Mutating a minibinder against a Bacillus DUF5050 protein

The target was a DUF5050 domain-containing protein from a Bacillus species.

Target sequence: MSYFQTIRGVDAENLYYIDENEHLYQVNKQNGNETRITDQKFSSIHVDENWIYYLNSGDNYHLYKMKKNGEDNQLLVKQEISDIHLLDNWIYSKIDGNQDIYRVKTDGTENRLFSKHI

Starting binder sequence: MEEVKKEMEEILKKYSPEDMEEAMKEMFKVVEKYKVEPGSTYNLLGFEFLVQKATKDGKPILKLYLLQ

Backbone model:
């Protein structure tokens, strides 16, 4: 049953997928080794060079980030988020039931309304 | 190689994009049938797929990945 997966993220060394139990796996591009780096649950991810940004399906789809080894798991936004997009050092989000767009810096600062009525 | 691509493409044509999981389940049977070489990639109908070796319960297996 776990013999096929959709890749949800890519960085220089790894592919990433979220399995049917909402766990994140890191797949080494060179040797195919899979690693589950955390027990956290994921509904979506975006990766940059140093961090994994994700919606935590085990914590009301709040926005988190963690290091590539699963350490330093940090809450960034305590809001039920339906979708995120990473652009430069900003995370843009659409909160469930709300048409407005919010954004927060990747360090967790400057979380605020970005655009109304989209 | 060419037979693998052809069979996987024929399967993929039968499914809408919404049913991609079902398509991949059937395409994986082709991966096993031909013992596709790990590291192989296929571009099928605008979707890119990777076959790679992996480990399940300490045993080597093949897996099929849809790259987005």
């Amino acid at each position: 049953m776990s013999y096929f997966q959709t890749i949800r993220g890519v960085d220089a060394e790894n592919l990433y997928y979220i399995d049917e139990n909402e766990h994140l796996y890191q797949v080494n591009k060179q040797n195919g080794n899979e690693t589950r780096i955390t027990d956290q649950k994921f509904s979506s991810i975006h990766v940059d060079e140093n961090w994994i940004y994700y919606l935590n399906s085990g914590d009301n789809y709040h926005l988190y980030k963690m290091k590539k080894n699963g350490e330093d798991n940090q809450l960034l936004v305590k809001q039920e988020i339906s979708d995120i997009h990473l652009l430069d050092n900003w995370i843009y989000s659409k909160i469930d039931g709300n048409q407005d767009i919010y954004r927060v810096k990747t360090d967790g600062t400057e979380n605020r309304l970005f655009s109304k009525h989209i | 190689m060419e037979e693998v691509k052809k069979e996987m493409e024929e399967i993929l044509k039968k499914y809408s994009p919404e049913d991609m999981e079902e398509a991949m389940k059937e395409m994986f049977k082709v991966v096993e049938k031909y013992k596709v070489e790990p590291g192989s990639t296929y571009n099928l109908l605008g979707f890119e797929f990777l076959v790679q070796k992996a480990t399940k319960d300490g045993k080597p297996i093949l897996k099929l990945y849809l790259l987005q």

All structures and effects on binding described here were predicted computationally, and none was measured.

The first mutant carried Gln52Pro, in the binder's second strand. The starting design had no reliable placement on the target, so Gln52 had no contacts to assign. The mutation was predicted to reduce affinity, and the starting design was kept. The placement remained uncertain, and proline, which lacks a backbone NH, may have disrupted the strand.

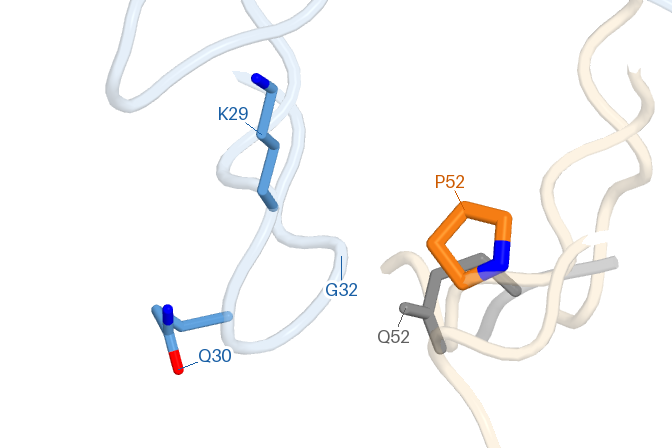
Gln52Pro, with the old side chain in gray, the new one in orange, and target residues Lys29, Gln30 and Gly32 in blue. These views use one predicted model apiece and draw its polar contacts as dashes; the description keeps to bonds found in a majority of the models.

Leu66Phe changed a third-strand leucine whose contacts were likewise unknown. It was expected to enhance affinity, and this mutant became the best design so far. Phe66 lay against the target's Thr6, and its backbone hydrogen-bonded to the backbones of Gln5 and Ile7, as in a shared beta sheet. The ring probably helped to settle that pairing.

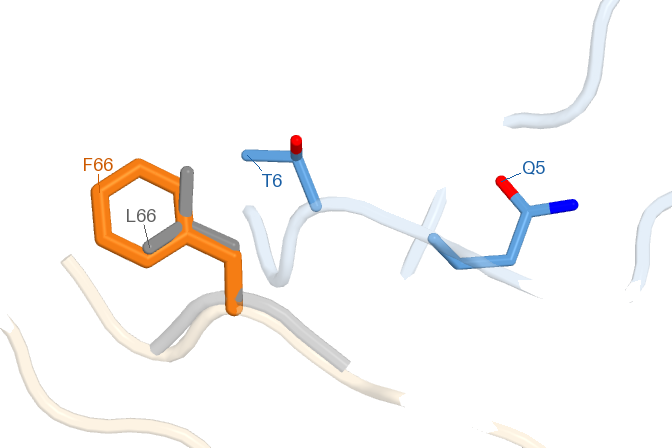
Leu66Phe with target residues Gln5 and Thr6.

Leu64Asn altered the same strand, where Leu64 paired with the target's backbone at Tyr3 and Gln5. It was predicted to destabilize the complex severely. The binder lost its defined placement. Asparagine can make the same backbone bonds, so its polarity and weaker preference for strands were the likelier causes.

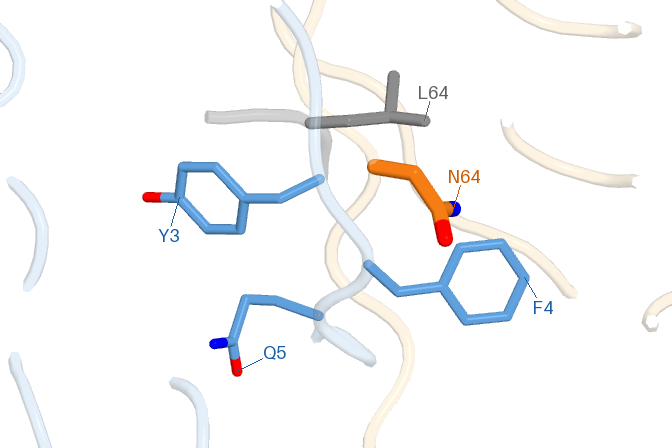
Leu64Asn with target residues Tyr3, Phe4 and Gln5.

Lys53Asp reversed a charge in the second strand, where the lysine only grazed the target's Asn31 and Gly32. Predicted affinity fell sharply, and no dependable binding mode remained. Aspartate is a poor strand former, which may have mattered more than those faint contacts.

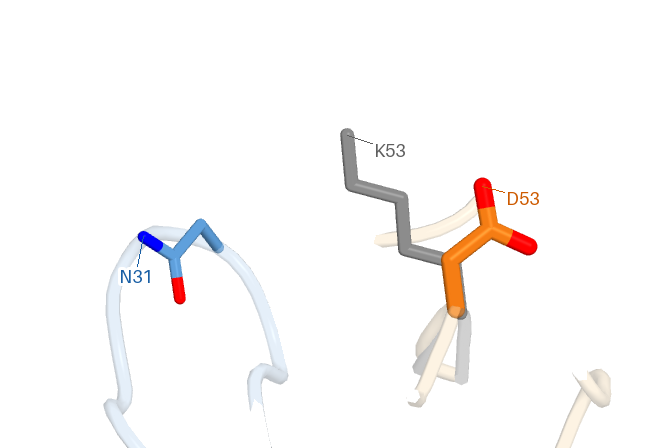
Lys53Asp beside the target's Asn31.

Phe66Trp enlarged the ring resting on the target's Thr6. This was expected to reduce affinity. The binder's position became uncertain, perhaps because the indole was too bulky to fit beside the paired strands.

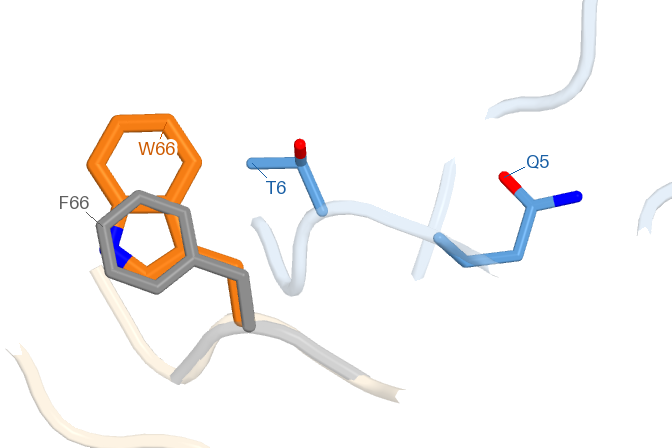
Phe66Trp with target residues Gln5 and Thr6.

Lys53Gln put a neutral amide in place of the lysine that brushed the target's Asn31 and Gly32. It was predicted to stabilize the complex and joined Phe66 in the best design so far. Gln53 touched the same residues just as lightly, so contacts did not explain the gain. Glutamine may have removed an unhelpful charge while suiting a strand better than aspartate.

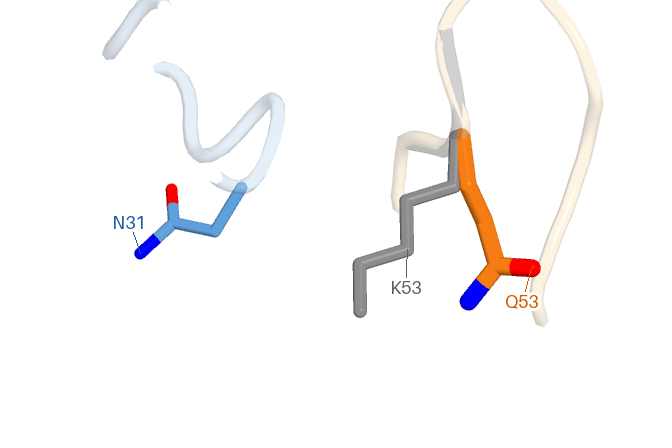
Lys53Gln beside the target's Asn31.

Phe66Ile exchanged the ring on the target's Thr6 for a branched aliphatic side chain. A large loss of affinity was predicted, and the binder could no longer be placed reliably. With leucine, tryptophan and isoleucine all behind phenylalanine, the site seemed to prefer an aromatic ring of moderate size.

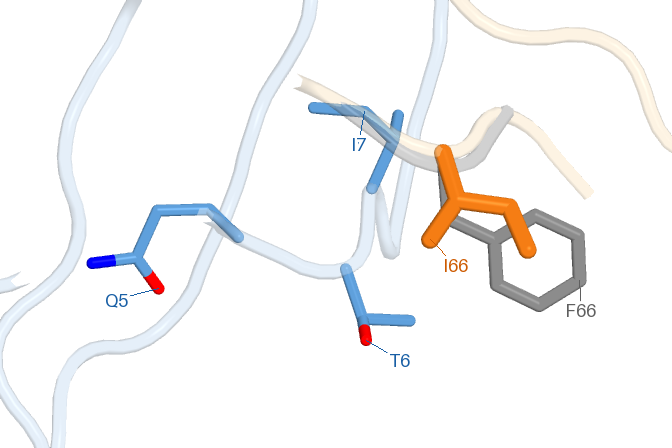
Phe66Ile with target residues Gln5, Thr6 and Ile7.

Gln52Glu changed a glutamine that now hydrogen-bonded to the backbone of the target's Lys29 and sat against Gly32. The mutation was predicted to destabilize the complex. Glu52 still met Gly32 but lost the hydrogen bond, probably because a carboxylate, unlike an amide, has no hydrogen to donate to a backbone carbonyl.

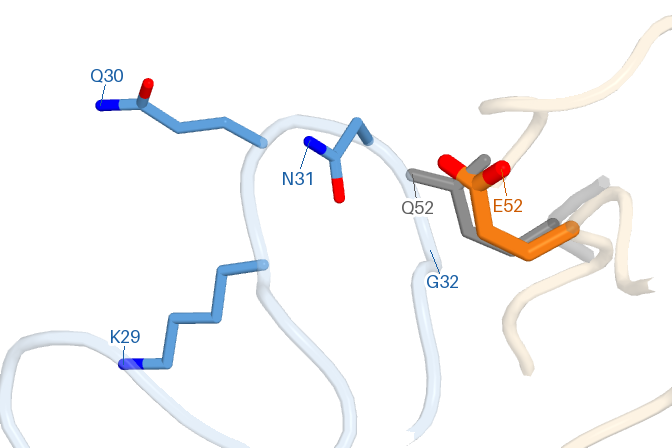
Gln52Glu with target residues Lys29, Gln30, Asn31 and Gly32.

Tyr65Leu replaced a third-strand tyrosine that covered the target's Gln5, Ile7, Tyr17 and Val27 and hydrogen-bonded to Glu34. It was expected to reduce affinity greatly. No clear binding mode survived. Leucine offers neither a broad ring for this largely hydrophobic patch nor a hydroxyl for the acid beside it, and both losses may have contributed.

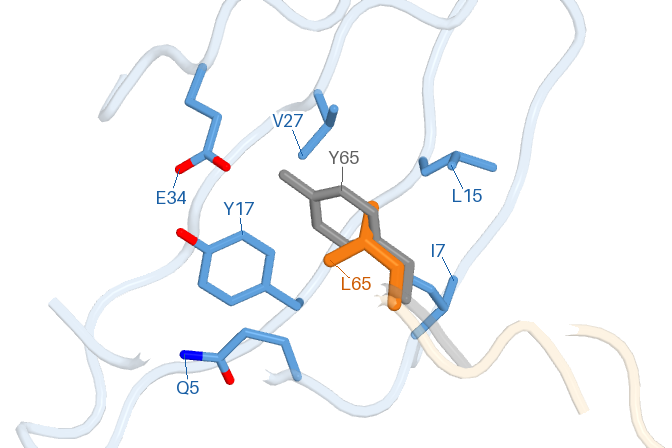
Tyr65Leu with target residues Gln5, Ile7, Leu15, Tyr17, Val27 and Glu34.

Leu67Phe lay just beyond that strand, where the leucine nestled against the target's Ile7 and Leu15. The complex was predicted to become less stable. Phe67 kept both contacts and also reached the target's Val10, but the binder's Gln52 lost its hold on Lys29 and Gly32. The larger ring may have shifted the binder, gaining local contact at a cost elsewhere.

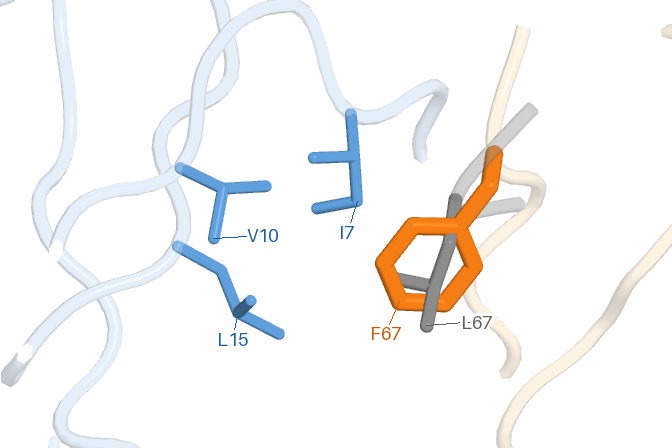
Leu67Phe with target residues Ile7, Val10 and Leu15.

Leu62Val shortened a third-strand side chain in marginal contact with the target's Tyr3. It was expected to reduce affinity. Val62 still skimmed Tyr3, but the binder's Gln52 lost its hydrogen bond to the target's Lys29, suggesting that altered packing within the binder had spread to the interface.

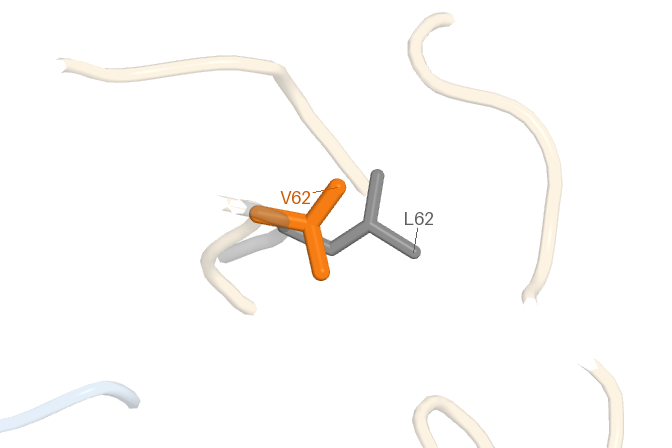
Leu62Val, with no target residue near enough to draw.

Lys25Pro was in the binder's second helix, where the lysine leaned on the target's Phe4. It was predicted to stabilize the complex strongly and was carried forward with Gln53 and Phe66 in the best design so far. Pro25 kept the Phe4 contact, while the binder's Glu21 gained packing and a hydrogen bond with the target's Thr6, plus a salt bridge to Arg8. Proline often disrupts helices, but here it may have reshaped this one enough to bring Glu21 within reach.

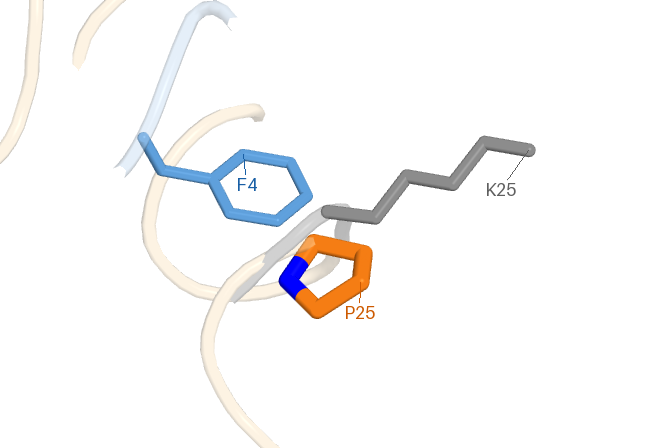
Lys25Pro beside the target's Phe4.

Leu45Asn put a polar residue at a binder loop position with no lasting target contact. Predicted affinity was essentially unchanged, and the mutation was not kept. Asn45 also found no regular partner on the target, which probably explained the indifference.

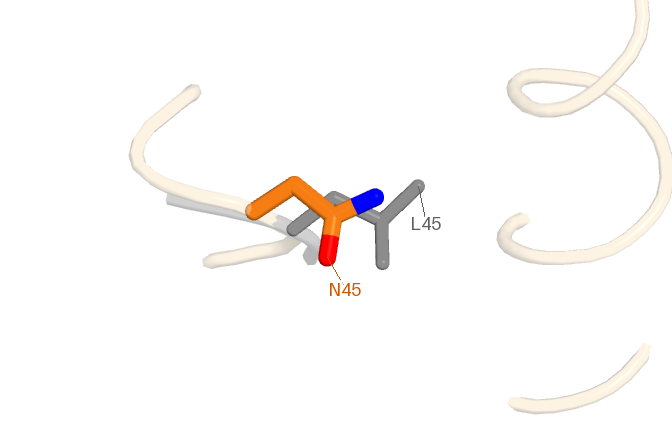
Leu45Asn, with no target residue close enough to show.

Thr55Glu added a charge to the second strand, where the threonine just reached the target's Met1. The complex was predicted to be about as stable as before, so Thr55 stayed. The glutamate's contact was equally slight, as would suit a peripheral position.

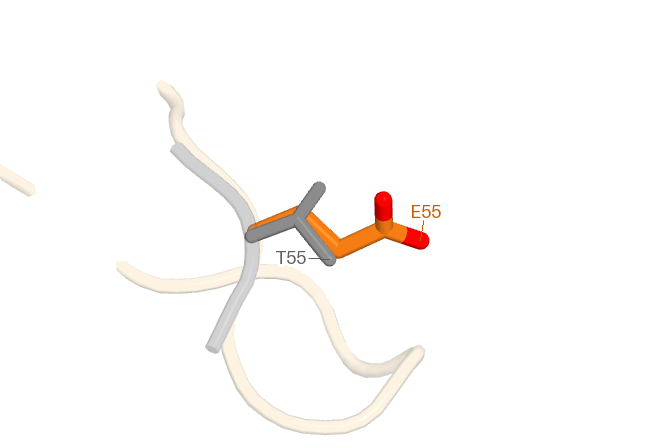
Thr55Glu, with no target residue within drawing range.

Glu37Lys flipped the charge of a binder loop residue that did not consistently touch the target. It was expected to leave affinity much the same and was not adopted. Lys37 made no persistent contact either, so charge there appeared to matter little.

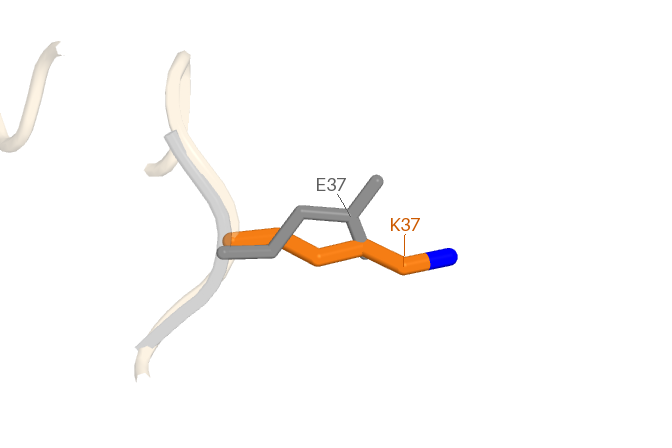
Glu37Lys, with no target residue near enough to appear.

Lys56Glu reversed a second-strand charge, at a lysine that lay along the target's Met1 and Tyr3 and hydrogen-bonded to the latter. No real change in affinity was predicted, and the lysine was retained. Glu56 reproduced those contacts, plausibly because both side chains have methylene groups for packing and a tyrosine can donate or accept a hydrogen bond.

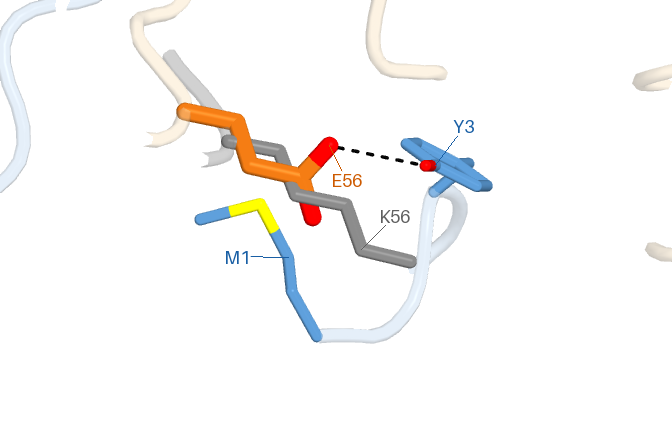
Lys56Glu with target residues Met1 and Tyr3.

Gln68His changed the binder's C-terminal residue, which rested on the target's Thr6 and hydrogen-bonded to the Ile7 backbone. It was predicted to destabilize the complex. His68 made no lasting target contact, perhaps because its shorter, stiffer side chain could not reach as the amide had.

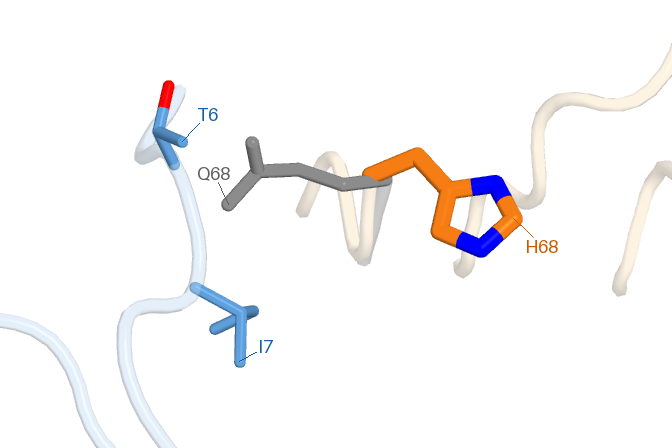
Gln68His with target residues Thr6 and Ile7.

Gln68Arg put a longer, positive side chain in place of the same glutamine on the target's Thr6 and Ile7. This was expected to reduce affinity. Arginine also failed to stay on the target despite its many hydrogen-bond donors. Together, the two mutants suggested that glutamine's length and neutral amide were what fitted.

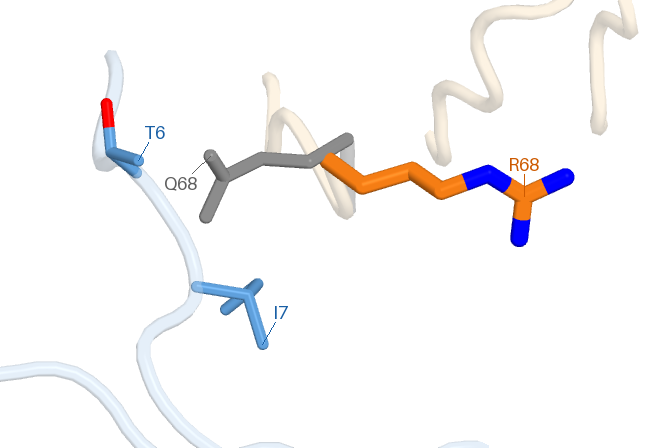
Gln68Arg with target residues Thr6 and Ile7.

Glu21Leu replaced the second-helix glutamate that packed against and hydrogen-bonded to the target's Thr6 and formed a salt bridge with Arg8. It was predicted to destabilize the complex. Leu21 merely brushed Thr6, and the loss of both polar interactions was the likely cause. This supported the idea that Pro25 had acted partly through Glu21.

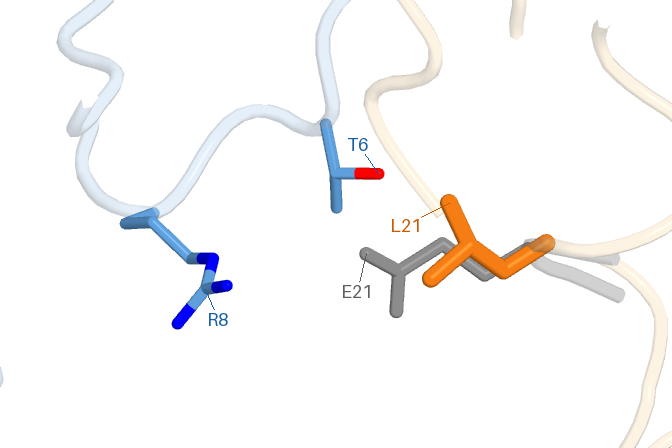
Glu21Leu with target residues Thr6 and Arg8.

The best design overall combined Lys25Pro, Lys53Gln and Leu66Phe. It had a confidently modelled interface and was expected to bind far more tightly than the starting design.

Final binder sequence: MEEVKKEMEEILKKYSPEDMEEAMPEMFKVVEKYKVEPGSTYNLLGFEFLVQQATKDGKPILKLYFLQ

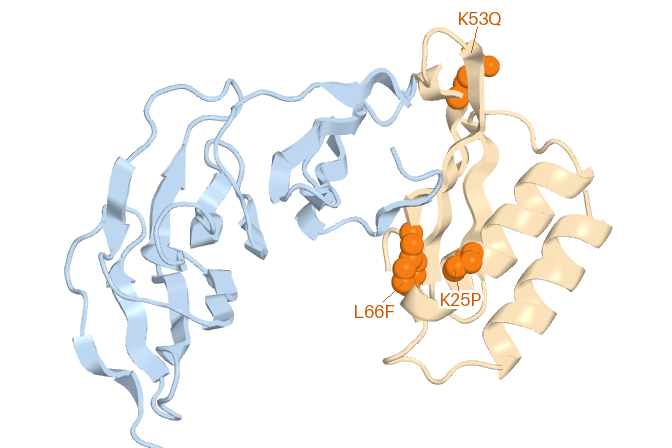
The final complex, with the target in pale blue, the binder in pale orange, and the side chains that differ from the start as orange spheres.

Against this target, the predictions favored a binder strand that paired, through Leu64 and Phe66, with the target's backbone at Tyr3, Gln5 and Ile7. They favored leucine over asparagine at binder position 64, tyrosine at 65 to cover the hydrophobic patch and reach the target's Glu34, phenylalanine at 66 and leucine at 67. Glutamines at 52 and 68 added hydrogen bonds to the target's backbone. On the binder's helix, proline at 25 and glutamate at 21 were preferred, engaging the target's Phe4, Thr6 and Arg8. The binder's Met24, Phe28 and Ile61 also packed around the target's N-terminal residues, and Lys63 formed a salt bridge with its Glu34, though these positions were never varied.

The predictions disfavored poor strand formers at binder positions 52, 53 and 64, extra bulk at 66 and 67, valine at 62, removal of the rings at 65 and 66, and side chains that gave up the polar contacts at 21, 52 and 68. The substitutions tried at 37, 45, 55 and 56 were tolerated, making those the likeliest places to adjust the binder without losing predicted affinity.